# Redesigning a minibinder against a CATRA-associated small protein

The starting design was a 77-residue helical minibinder that rested mainly on its second helix. Its target was the CATRA-Associated Small Protein domain-containing protein of Saccharothrix sp. NRRL B-16348, possibly a single domain of it. All structures and binding effects described here were computed, not measured.

Target sequence: MVTADRIDAELIEDARAVLDDIVSWKLVPPRWDVVAAFLRNLLAALDTDDAEGFRDAVLELELTGPARYTRVGHAEATVTSARDDVLELVGAVVDGLDVDRSLSEDTAEGHD

Starting binder sequence: MSIEERRIAIIILRLQLTIVELELEILYIMRKMKNISKEDREDIEAEIKRLKRIKKRLKQKLARVIAELERAEAKQQ

This is the structural model for those sequences.
Amino acid sequence: MVTADRIDAELIEDARAVLDDIVSWKLVPPRWDVVAAFLRNLLAALDTDDAEGFRDAVLELELTGPARYTRVGHAEATVTSARDDVLELVGAVVDGLDVDRSLSEDTAEGHD
Amino acid sequence: MSIEERRIAIIILRLQLTIVELELEILYIMRKMKNISKEDREDIEAEIKRLKRIKKRLKQKLARVIAELERAEAKQQ
Repeated sequence: MVTADRIDAELIEDARAVLDDIVSWKLVPPRWDVVAAFLRNLLAALDTDDAEGFRDAVLELELTGPARYTRVGHAEATVTSARDDVLELVGAVVDGLDVDRSLSEDTAEGHD
Repeated sequence: MSIEERRIAIIILRLQLTIVELELEILYIMRKMKNISKEDREDIEAEIKRLKRIKKRLKQKLARVIAELERAEAKQQ
């Protein structure tokens, strides 16, 4: 069933999960540039209520995260935690999600 | 997105899905190992949960892009 392509509660929870994870990531610096780009995409999709763009950005963030489930830190000796600009983008998205969640609680998201 | 860009995206998505599936297999093997600390077991379970979420989203996007490519190719013909 494809009624309306919306940013639903499950997608918001997935976004929150990856945003929380980012603060603990250790990545080589070029990877942080990629993370920042996808965070900007995520924020733009949230601002324009673009569910497909939001979903794509969440997935890209999840795929960009540390591949520590096998090879990530071993191959790269100089990983770093998130830069301030990345953390500011995370905060902006979290703030946007909090506002959107407040509004959507009256619309039938229903989860909380 | 052009037809060629969609074809490239499908190749990449299939590779990403294969990688996630292999990582899940590794984690399932690690979960069965004896002598895993409680912390490592919790980390393995958390990573399995994350990778299953990623796998679900990759499958959804792959199906969508395949359908879009088929529609675009049909219109071109």

The binder presented a row of basic side chains to an acidic surface. Its Arg53 formed a salt bridge with target Glu62, Lys56 with Glu10, Arg57 with Asp14, Lys61 with Asp56, and Arg64 with Glu52 and Asp56. Among these, binder Ile54 lay against target Glu62, and binder Leu58 against target Leu59. Each trial mutated the current lead, meaning the best design up to that point, and was compared with it.

## Trial 1. Position 54

The binder bearing asparagine in place of Ile54 was predicted to underperform the current lead by a wide margin. Isoleucine, on the second helix, had rested against target Glu62, whereas the variant could not be placed reliably on the target. A small polar amide probably made a poor substitute for this nonpolar surface. The starting design remained the lead.

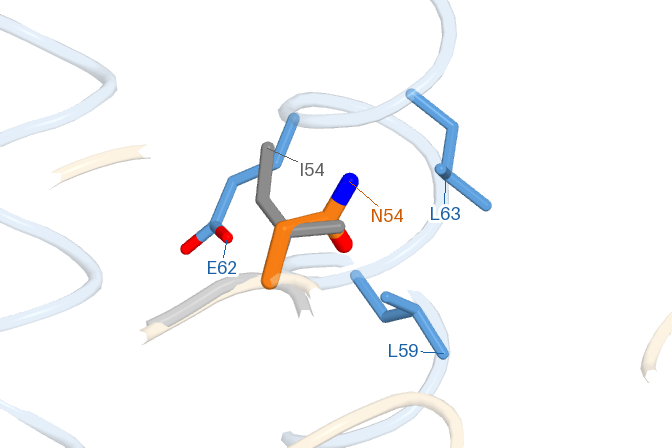
Asparagine in place of Ile54, overlaid on the earlier pose near target Leu59, Glu62 and Leu63, with the old side chain gray, the new one orange and target residues blue. In every panel, a dashed line is a polar contact in that particular model; the text goes by what most predictions agree on, which may be fewer bonds.

## Trial 2. Position 23

Next to the current lead, the variant with aspartate in place of Glu23 was predicted to bind about equally well. Neither acid made a steady target contact from this first-helix position. Elsewhere, binder Lys61 lost its salt bridge to target Asp56 at no apparent cost. The mutation was not kept.

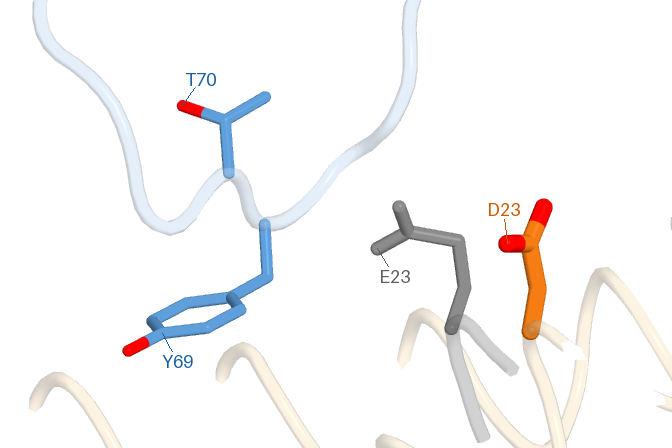
Aspartate in place of Glu23, with target Tyr69 and Thr70.

## Trial 3. Position 23

With leucine in place of Glu23, modelled affinity stayed roughly level with the lead's. Leucine found no lasting partner either, and binder Lys61 lost its packing against target Leu59. The negative charge at position 23 seemed dispensable, but removing it brought no benefit, and the lead stood.

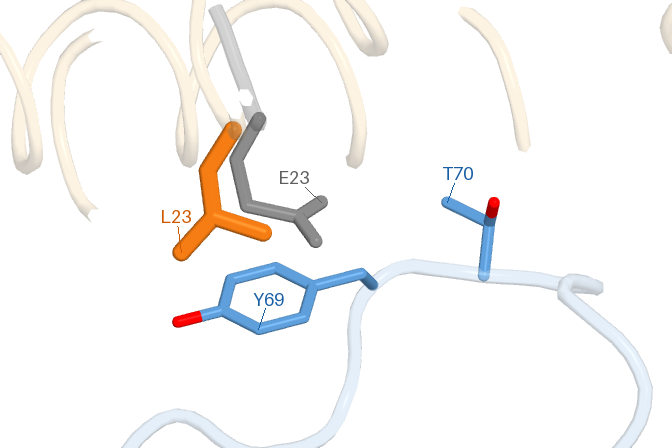
Leucine in place of Glu23, with target Tyr69 and Thr70.

## Trial 4. Position 23

With arginine in place of Glu23, predicted binding was essentially maintained. Arginine also stayed free of the target, although binder Leu27 now met target Tyr69, and binder Arg57 paired with Glu62 and was no longer close to target Arg55. Position 23 had thus tolerated acidic, nonpolar and basic side chains in this design. Glutamate was retained.

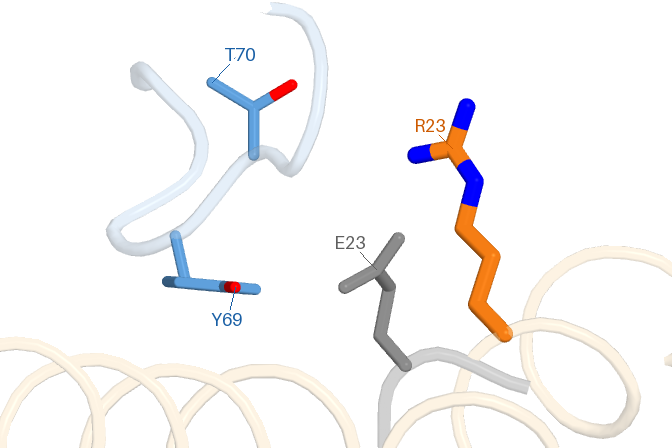
Arginine in place of Glu23, with target Tyr69 and Thr70.

## Trial 5. Positions 23, 51 and 53

Bearing alanine in place of Glu23, tyrosine in place of Leu51 and tryptophan in place of Arg53, the binder was predicted to bind less strongly. Its position on the target became uncertain. Of the original residues, only Arg53 had made steady contacts, lying against target Asp14 and Glu62 and forming a salt bridge with the latter. Losing that charge was a plausible cause, but the mutations could not be separated, and all were discarded.

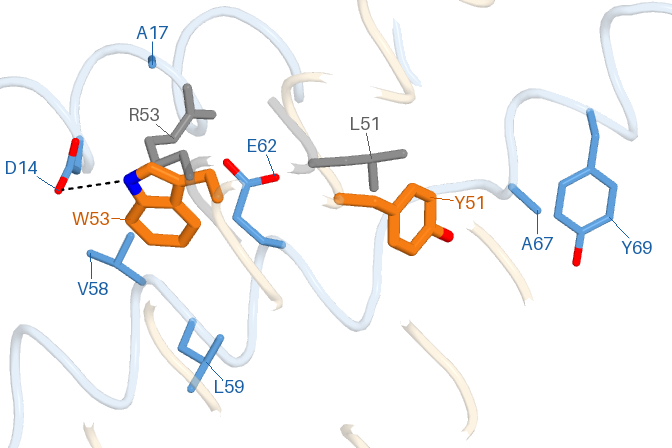
Tryptophan in place of Arg53 and tyrosine in place of Leu51, with target residues including Asp14, Glu62 and Tyr69.

## Trial 6. Position 51

The binder bearing methionine in place of Leu51 outperformed the current lead in the prediction. Neither side chain touched the target steadily, so the contacts did not explain the gain. Flexible methionine may have fitted better within the binder itself. This variant became the lead.

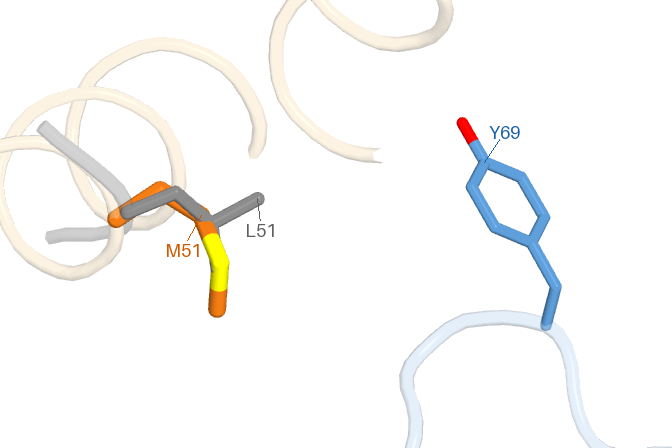
Methionine in place of Leu51, with target Tyr69.

## Trial 7. Position 64

Next to the new lead, the variant with glutamine in place of Arg64 was expected to bind about as well. Arginine had formed salt bridges with target Glu52 and Asp56, but it also sat near the like charge of target Arg55. Neutral glutamine lay against Glu52 and hydrogen-bonded to it. The lost attraction and the relieved repulsion may have roughly cancelled. Arg64 stayed.

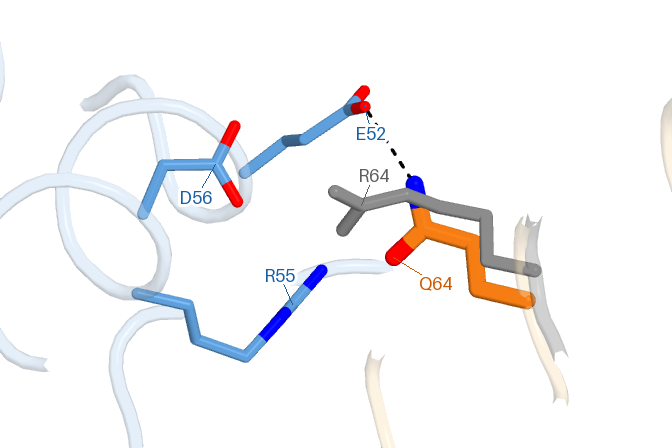
Glutamine in place of Arg64, with target Glu52, Arg55 and Asp56.

## Trial 8. Positions 30, 53 and 64

With arginine in place of Met30, histidine in place of Arg53 and lysine in place of Arg64, the binder showed a loss in computed affinity. Arg30 preserved methionine's contact with target Tyr69 and added a hydrogen bond to its backbone, while Lys64 kept only the salt bridge to Glu52.

In the lead, Arg53 had bridged target Asp21 and Glu62. Histidine, shorter and mostly uncharged, merely grazed Asp14, and binder Lys56 also lost its bridges to Glu10 and Asp14. This weakened charge network was a likely cause, although no mutation was isolated. None was kept.

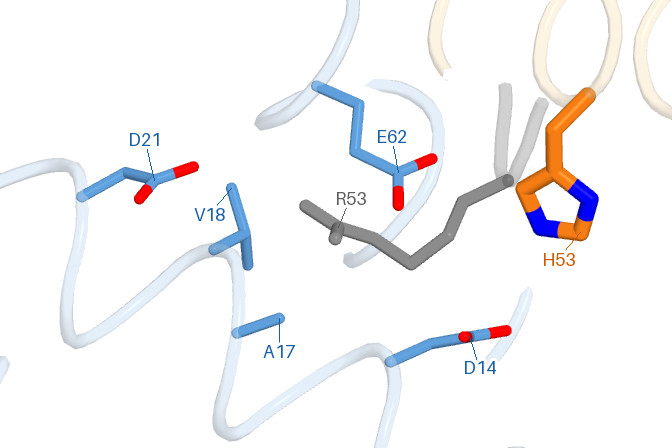
Histidine in place of Arg53, with target residues including Asp14, Asp21 and Glu62.

## Trial 9. Positions 16, 53 and 58

With tryptophan in place of Gln16, asparagine in place of Arg53 and tryptophan in place of Leu58, predicted binding was sharply reduced. No dependable bound arrangement emerged. Gln16 had only brushed target Leu63, Leu58 had packed against Leu59, and Arg53 had supplied its salt bridges. The large rings may have crowded the interface, the missing charge may have loosened it, or both. The lead was unchanged.

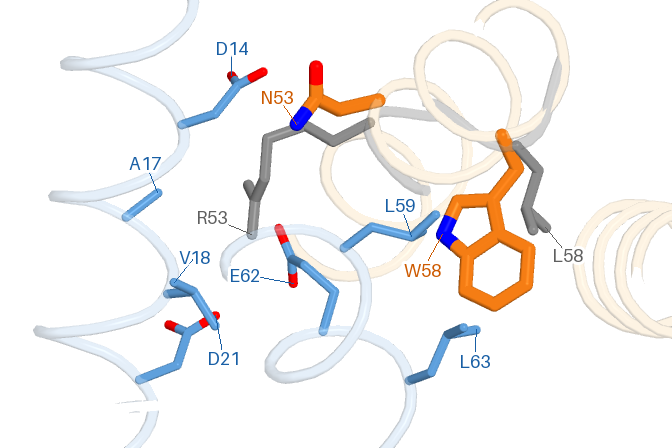
Asparagine in place of Arg53 and tryptophan in place of Leu58, overlaid on the earlier pose near target Asp21, Leu59 and Glu62.

## Trial 10. Position 53

Bearing leucine in place of Arg53, the binder was predicted to bind far less strongly. Again the complex was poorly defined, this time after a single mutation. Leucine could offer packing but could not pair with target Asp21 or Glu62. The site appeared to need a long, positively charged side chain, which also fitted the results of trials 5, 8 and 9. Arg53 was retained.

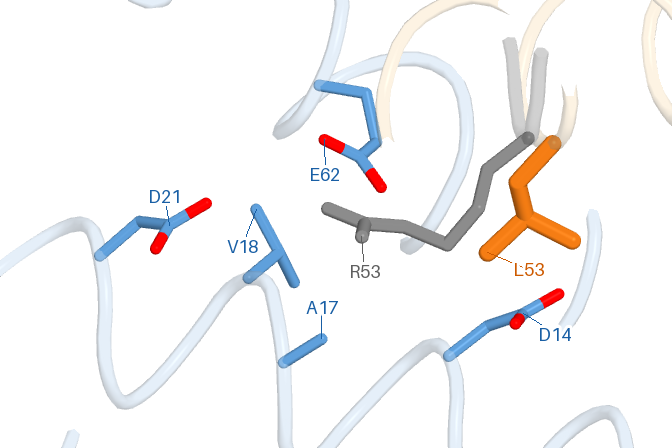
Leucine in place of Arg53, overlaid on the earlier pose near target Asp14, Asp21 and Glu62.

## Trial 11. Positions 47, 54 and 56

The binder bearing aspartate in place of Glu47, asparagine in place of Ile54 and glutamate in place of Lys56 was predicted to underperform the lead. Asp47 turned a packing contact with target Arg68 into a salt bridge. Asn54 touched Leu59 and Glu62, hydrogen-bonding to the latter. Glu56 lost lysine's bridges to Glu10 and Asp14, as expected of an acid facing acids, and binder Arg53 exchanged Asp21 and Glu62 for Asp14.

The charge reversal and the asparagine, already unfavorable in trial 1, were both reasonable suspects. The combination was dropped.

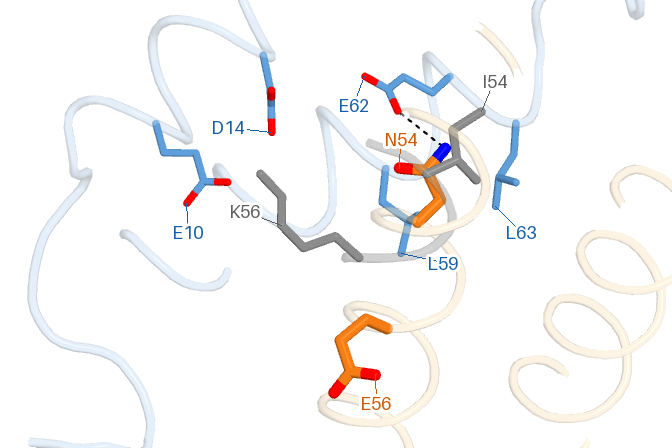
Asparagine in place of Ile54 and glutamate in place of Lys56, with target residues including Glu10, Asp14 and Glu62.

## Trial 12. Position 64

Next to the current lead, the variant with threonine in place of Arg64 was modelled as binding about equally well. Short threonine gave up the bridges to target Glu52 and Asp56 and made no steady contact at all. Together with trial 7, this suggested that these salt bridges, flanked by target Arg55, contributed little overall. The mutation was not adopted.

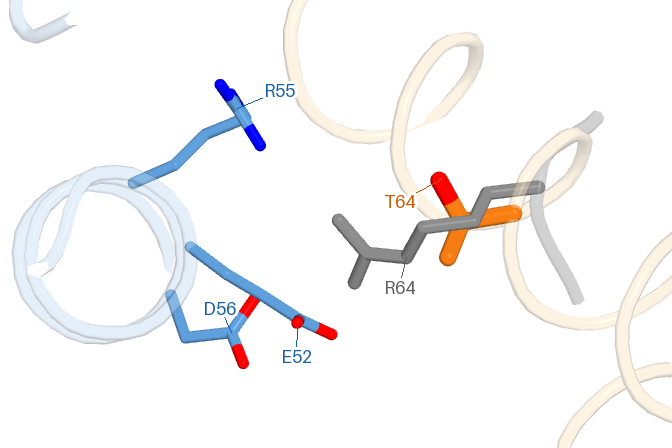
Threonine in place of Arg64, with target Glu52, Arg55 and Asp56.

## Trial 13. Position 54

With methionine in place of Ile54, computed affinity was close to that of the lead. Methionine kept the contact with target Glu62 and also reached Leu63. Set beside the asparagine variants, this implied that nonpolar character mattered more here than exact shape. Ile54 remained.

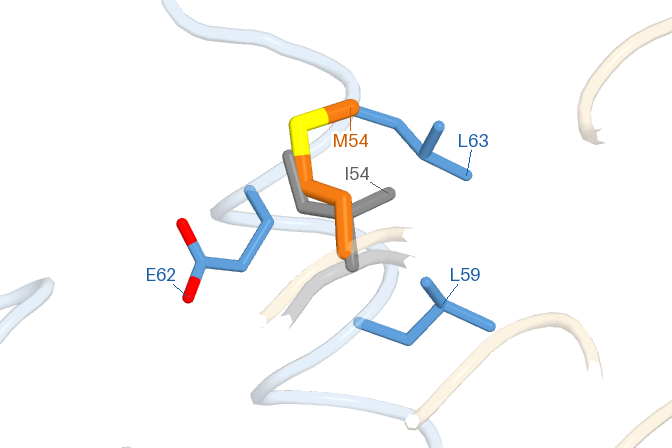
Methionine in place of Ile54, with target Leu59, Glu62 and Leu63.

## Trial 14. Position 50

With serine in place of Arg50, predicted binding was reduced. Arginine had reached from the second helix to hydrogen-bond with the backbone of target Glu62, which serine scarcely contacted. Added packing by binder Arg53 against Glu62 and Arg57 against Asp14 did not compensate. Serine was presumably too short to make the bond, and the lead was kept.

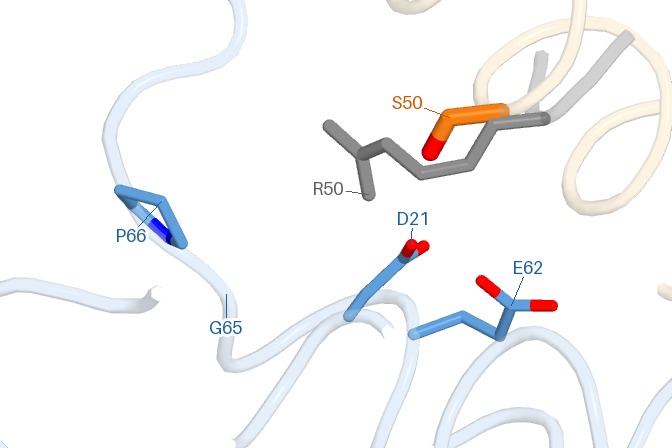
Serine in place of Arg50, with target Asp21, Glu62, Gly65 and Pro66.

## Trial 15. Position 57

Bearing valine in place of Arg57, the binder was expected to bind much less strongly. The variant had no well-defined placement on the target. Arginine had packed against target Leu11 and Leu59 while forming a salt bridge with Asp14. Valine has neither that reach nor that charge, and its branching is less favorable in a helix, so several effects may have contributed. Arg57 stayed.

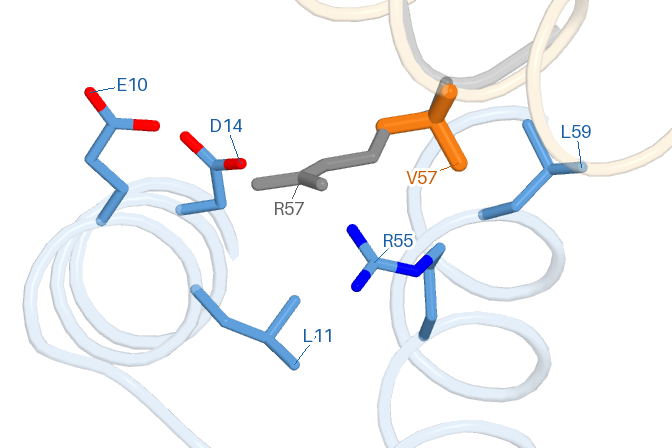
Valine in place of Arg57, with target residues including Leu11, Asp14 and Leu59.

## Trial 16. Position 47

The binder bearing aspartate in place of Glu47 was predicted to outperform the current lead by a large margin. Glutamate had simply lain against target Arg68, whereas aspartate formed a salt bridge with it. Binder Glu23 also engaged this loop, touching Ala67 and hydrogen-bonding to the backbones of Arg68 and Tyr69. Meanwhile, binder Met30 lost contact with Tyr69, as did Arg57 and Lys61 with Leu59.

The shorter acid apparently allowed a better fit against the loop. In trial 11, its benefit had probably been masked by the accompanying mutations. This variant became the lead.

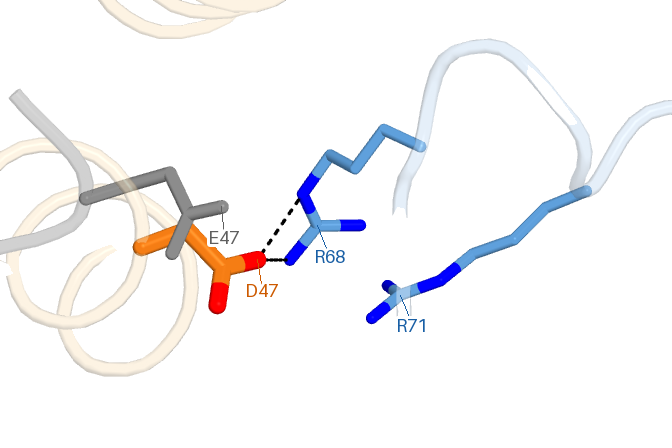
Aspartate in place of Glu47, with target Arg68 and Arg71.

## Trial 17. Positions 16, 30 and 44

Next to this lead, the variant with methionine in place of Gln16, isoleucine in place of Met30 and valine in place of Ile44 was predicted to bind better. Where glutamine had only skimmed target Leu63, Met16 packed against it. Met30 had rested on target Arg68 and Ile44 had grazed it, but neither replacement made steady contact. Binder Glu23 also lost its hydrogen bond to the Tyr69 backbone.

The nonpolar pairing with Leu63 was a plausible source of the gain, though it was not tested alone. All three mutations were carried forward.

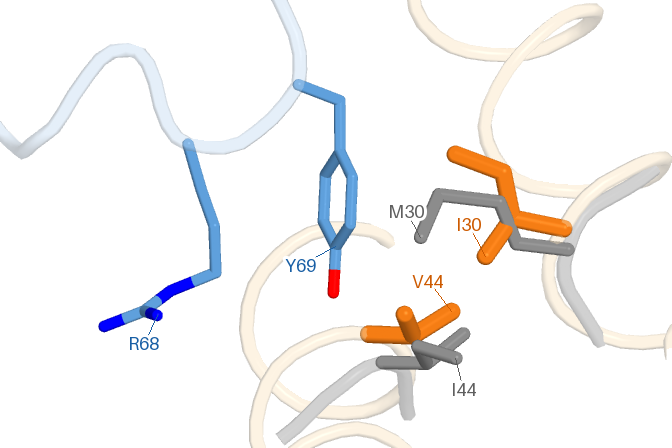
Isoleucine in place of Met30 and valine in place of Ile44, with target Arg68 and Tyr69.

## Trial 18. Positions 43, 50 and 68

With asparagine in place of Asp43, lysine in place of Arg50 and arginine in place of Glu68, the binder showed a large loss in modelled affinity. Asn43 gave up aspartate's salt bridge to target Arg68. Arg50 had hydrogen-bonded to the backbones of target Glu62 and Pro66 and lain against Gly65, but lysine only brushed these residues. Binder Arg68, unlike the glutamate before it, paired with target Glu52, and binder Arg64 gained a bridge to Asp56.

Losses at the loop seemed to outweigh these additions, although the blame could not be divided among the mutations. They were discarded.

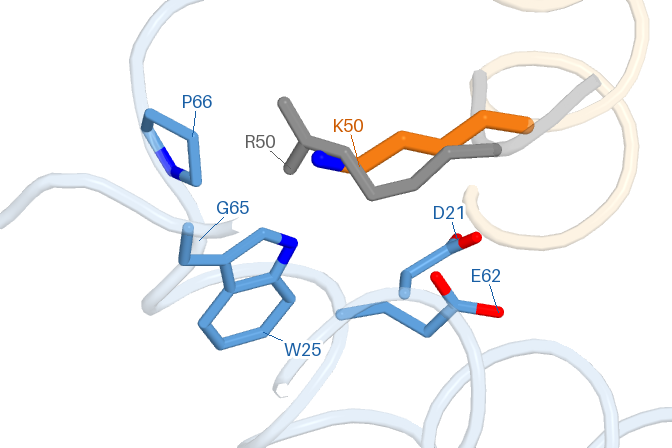
Lysine in place of Arg50, with target residues including Glu62, Gly65 and Pro66.

## The final design

The best design was that of trial 17, predicted to bind far better than the start and with a confidently modelled interface. It carried Met16, Ile30, Val44, Asp47 and Met51.

Final binder sequence: MSIEERRIAIIILRLMLTIVELELEILYIIRKMKNISKEDREDVEADIKRMKRIKKRLKQKLARVIAELERAEAKQQ

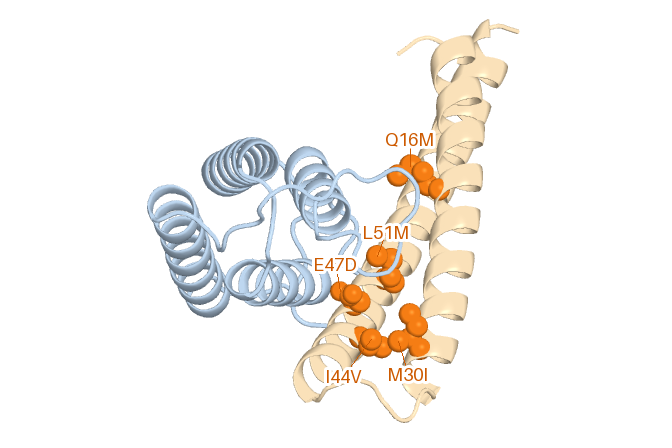
The final complex, with the target pale blue, the binder pale orange and the side chains that differ from the start as orange spheres.

## What this target wants from a binder

The predictions favored long, basic side chains along the binder's second helix. Arg53 paired with target Asp21 and Glu62, Arg57 met Leu11 and Asp14, and Arg50 held the backbone of Glu62 and Pro66. Replacing any of these alone with a shorter, uncharged residue lowered predicted binding. Lys56 and Lys61 added salt bridges, though neither was tested alone.

Nonpolar residues suited the patch around target Leu59 and Leu63, with isoleucine or methionine at binder position 54, leucine at 58 and possibly methionine at 16. Near target Arg68, the predictions favored aspartate at binder position 47, although Asp43 was the steady salt-bridge partner in the final model. Methionine was preferred to leucine at 51 for reasons the contacts did not reveal. Position 64 was tolerant, as was 23 before it engaged the loop.

The predictions argued against removing the central arginines or placing asparagine at 54. Less certainly, because they came only in combinations, they disfavored an acid at 56, bulky aromatics at 16, 51 or 58, lysine at 50 and loss of the charge at 43.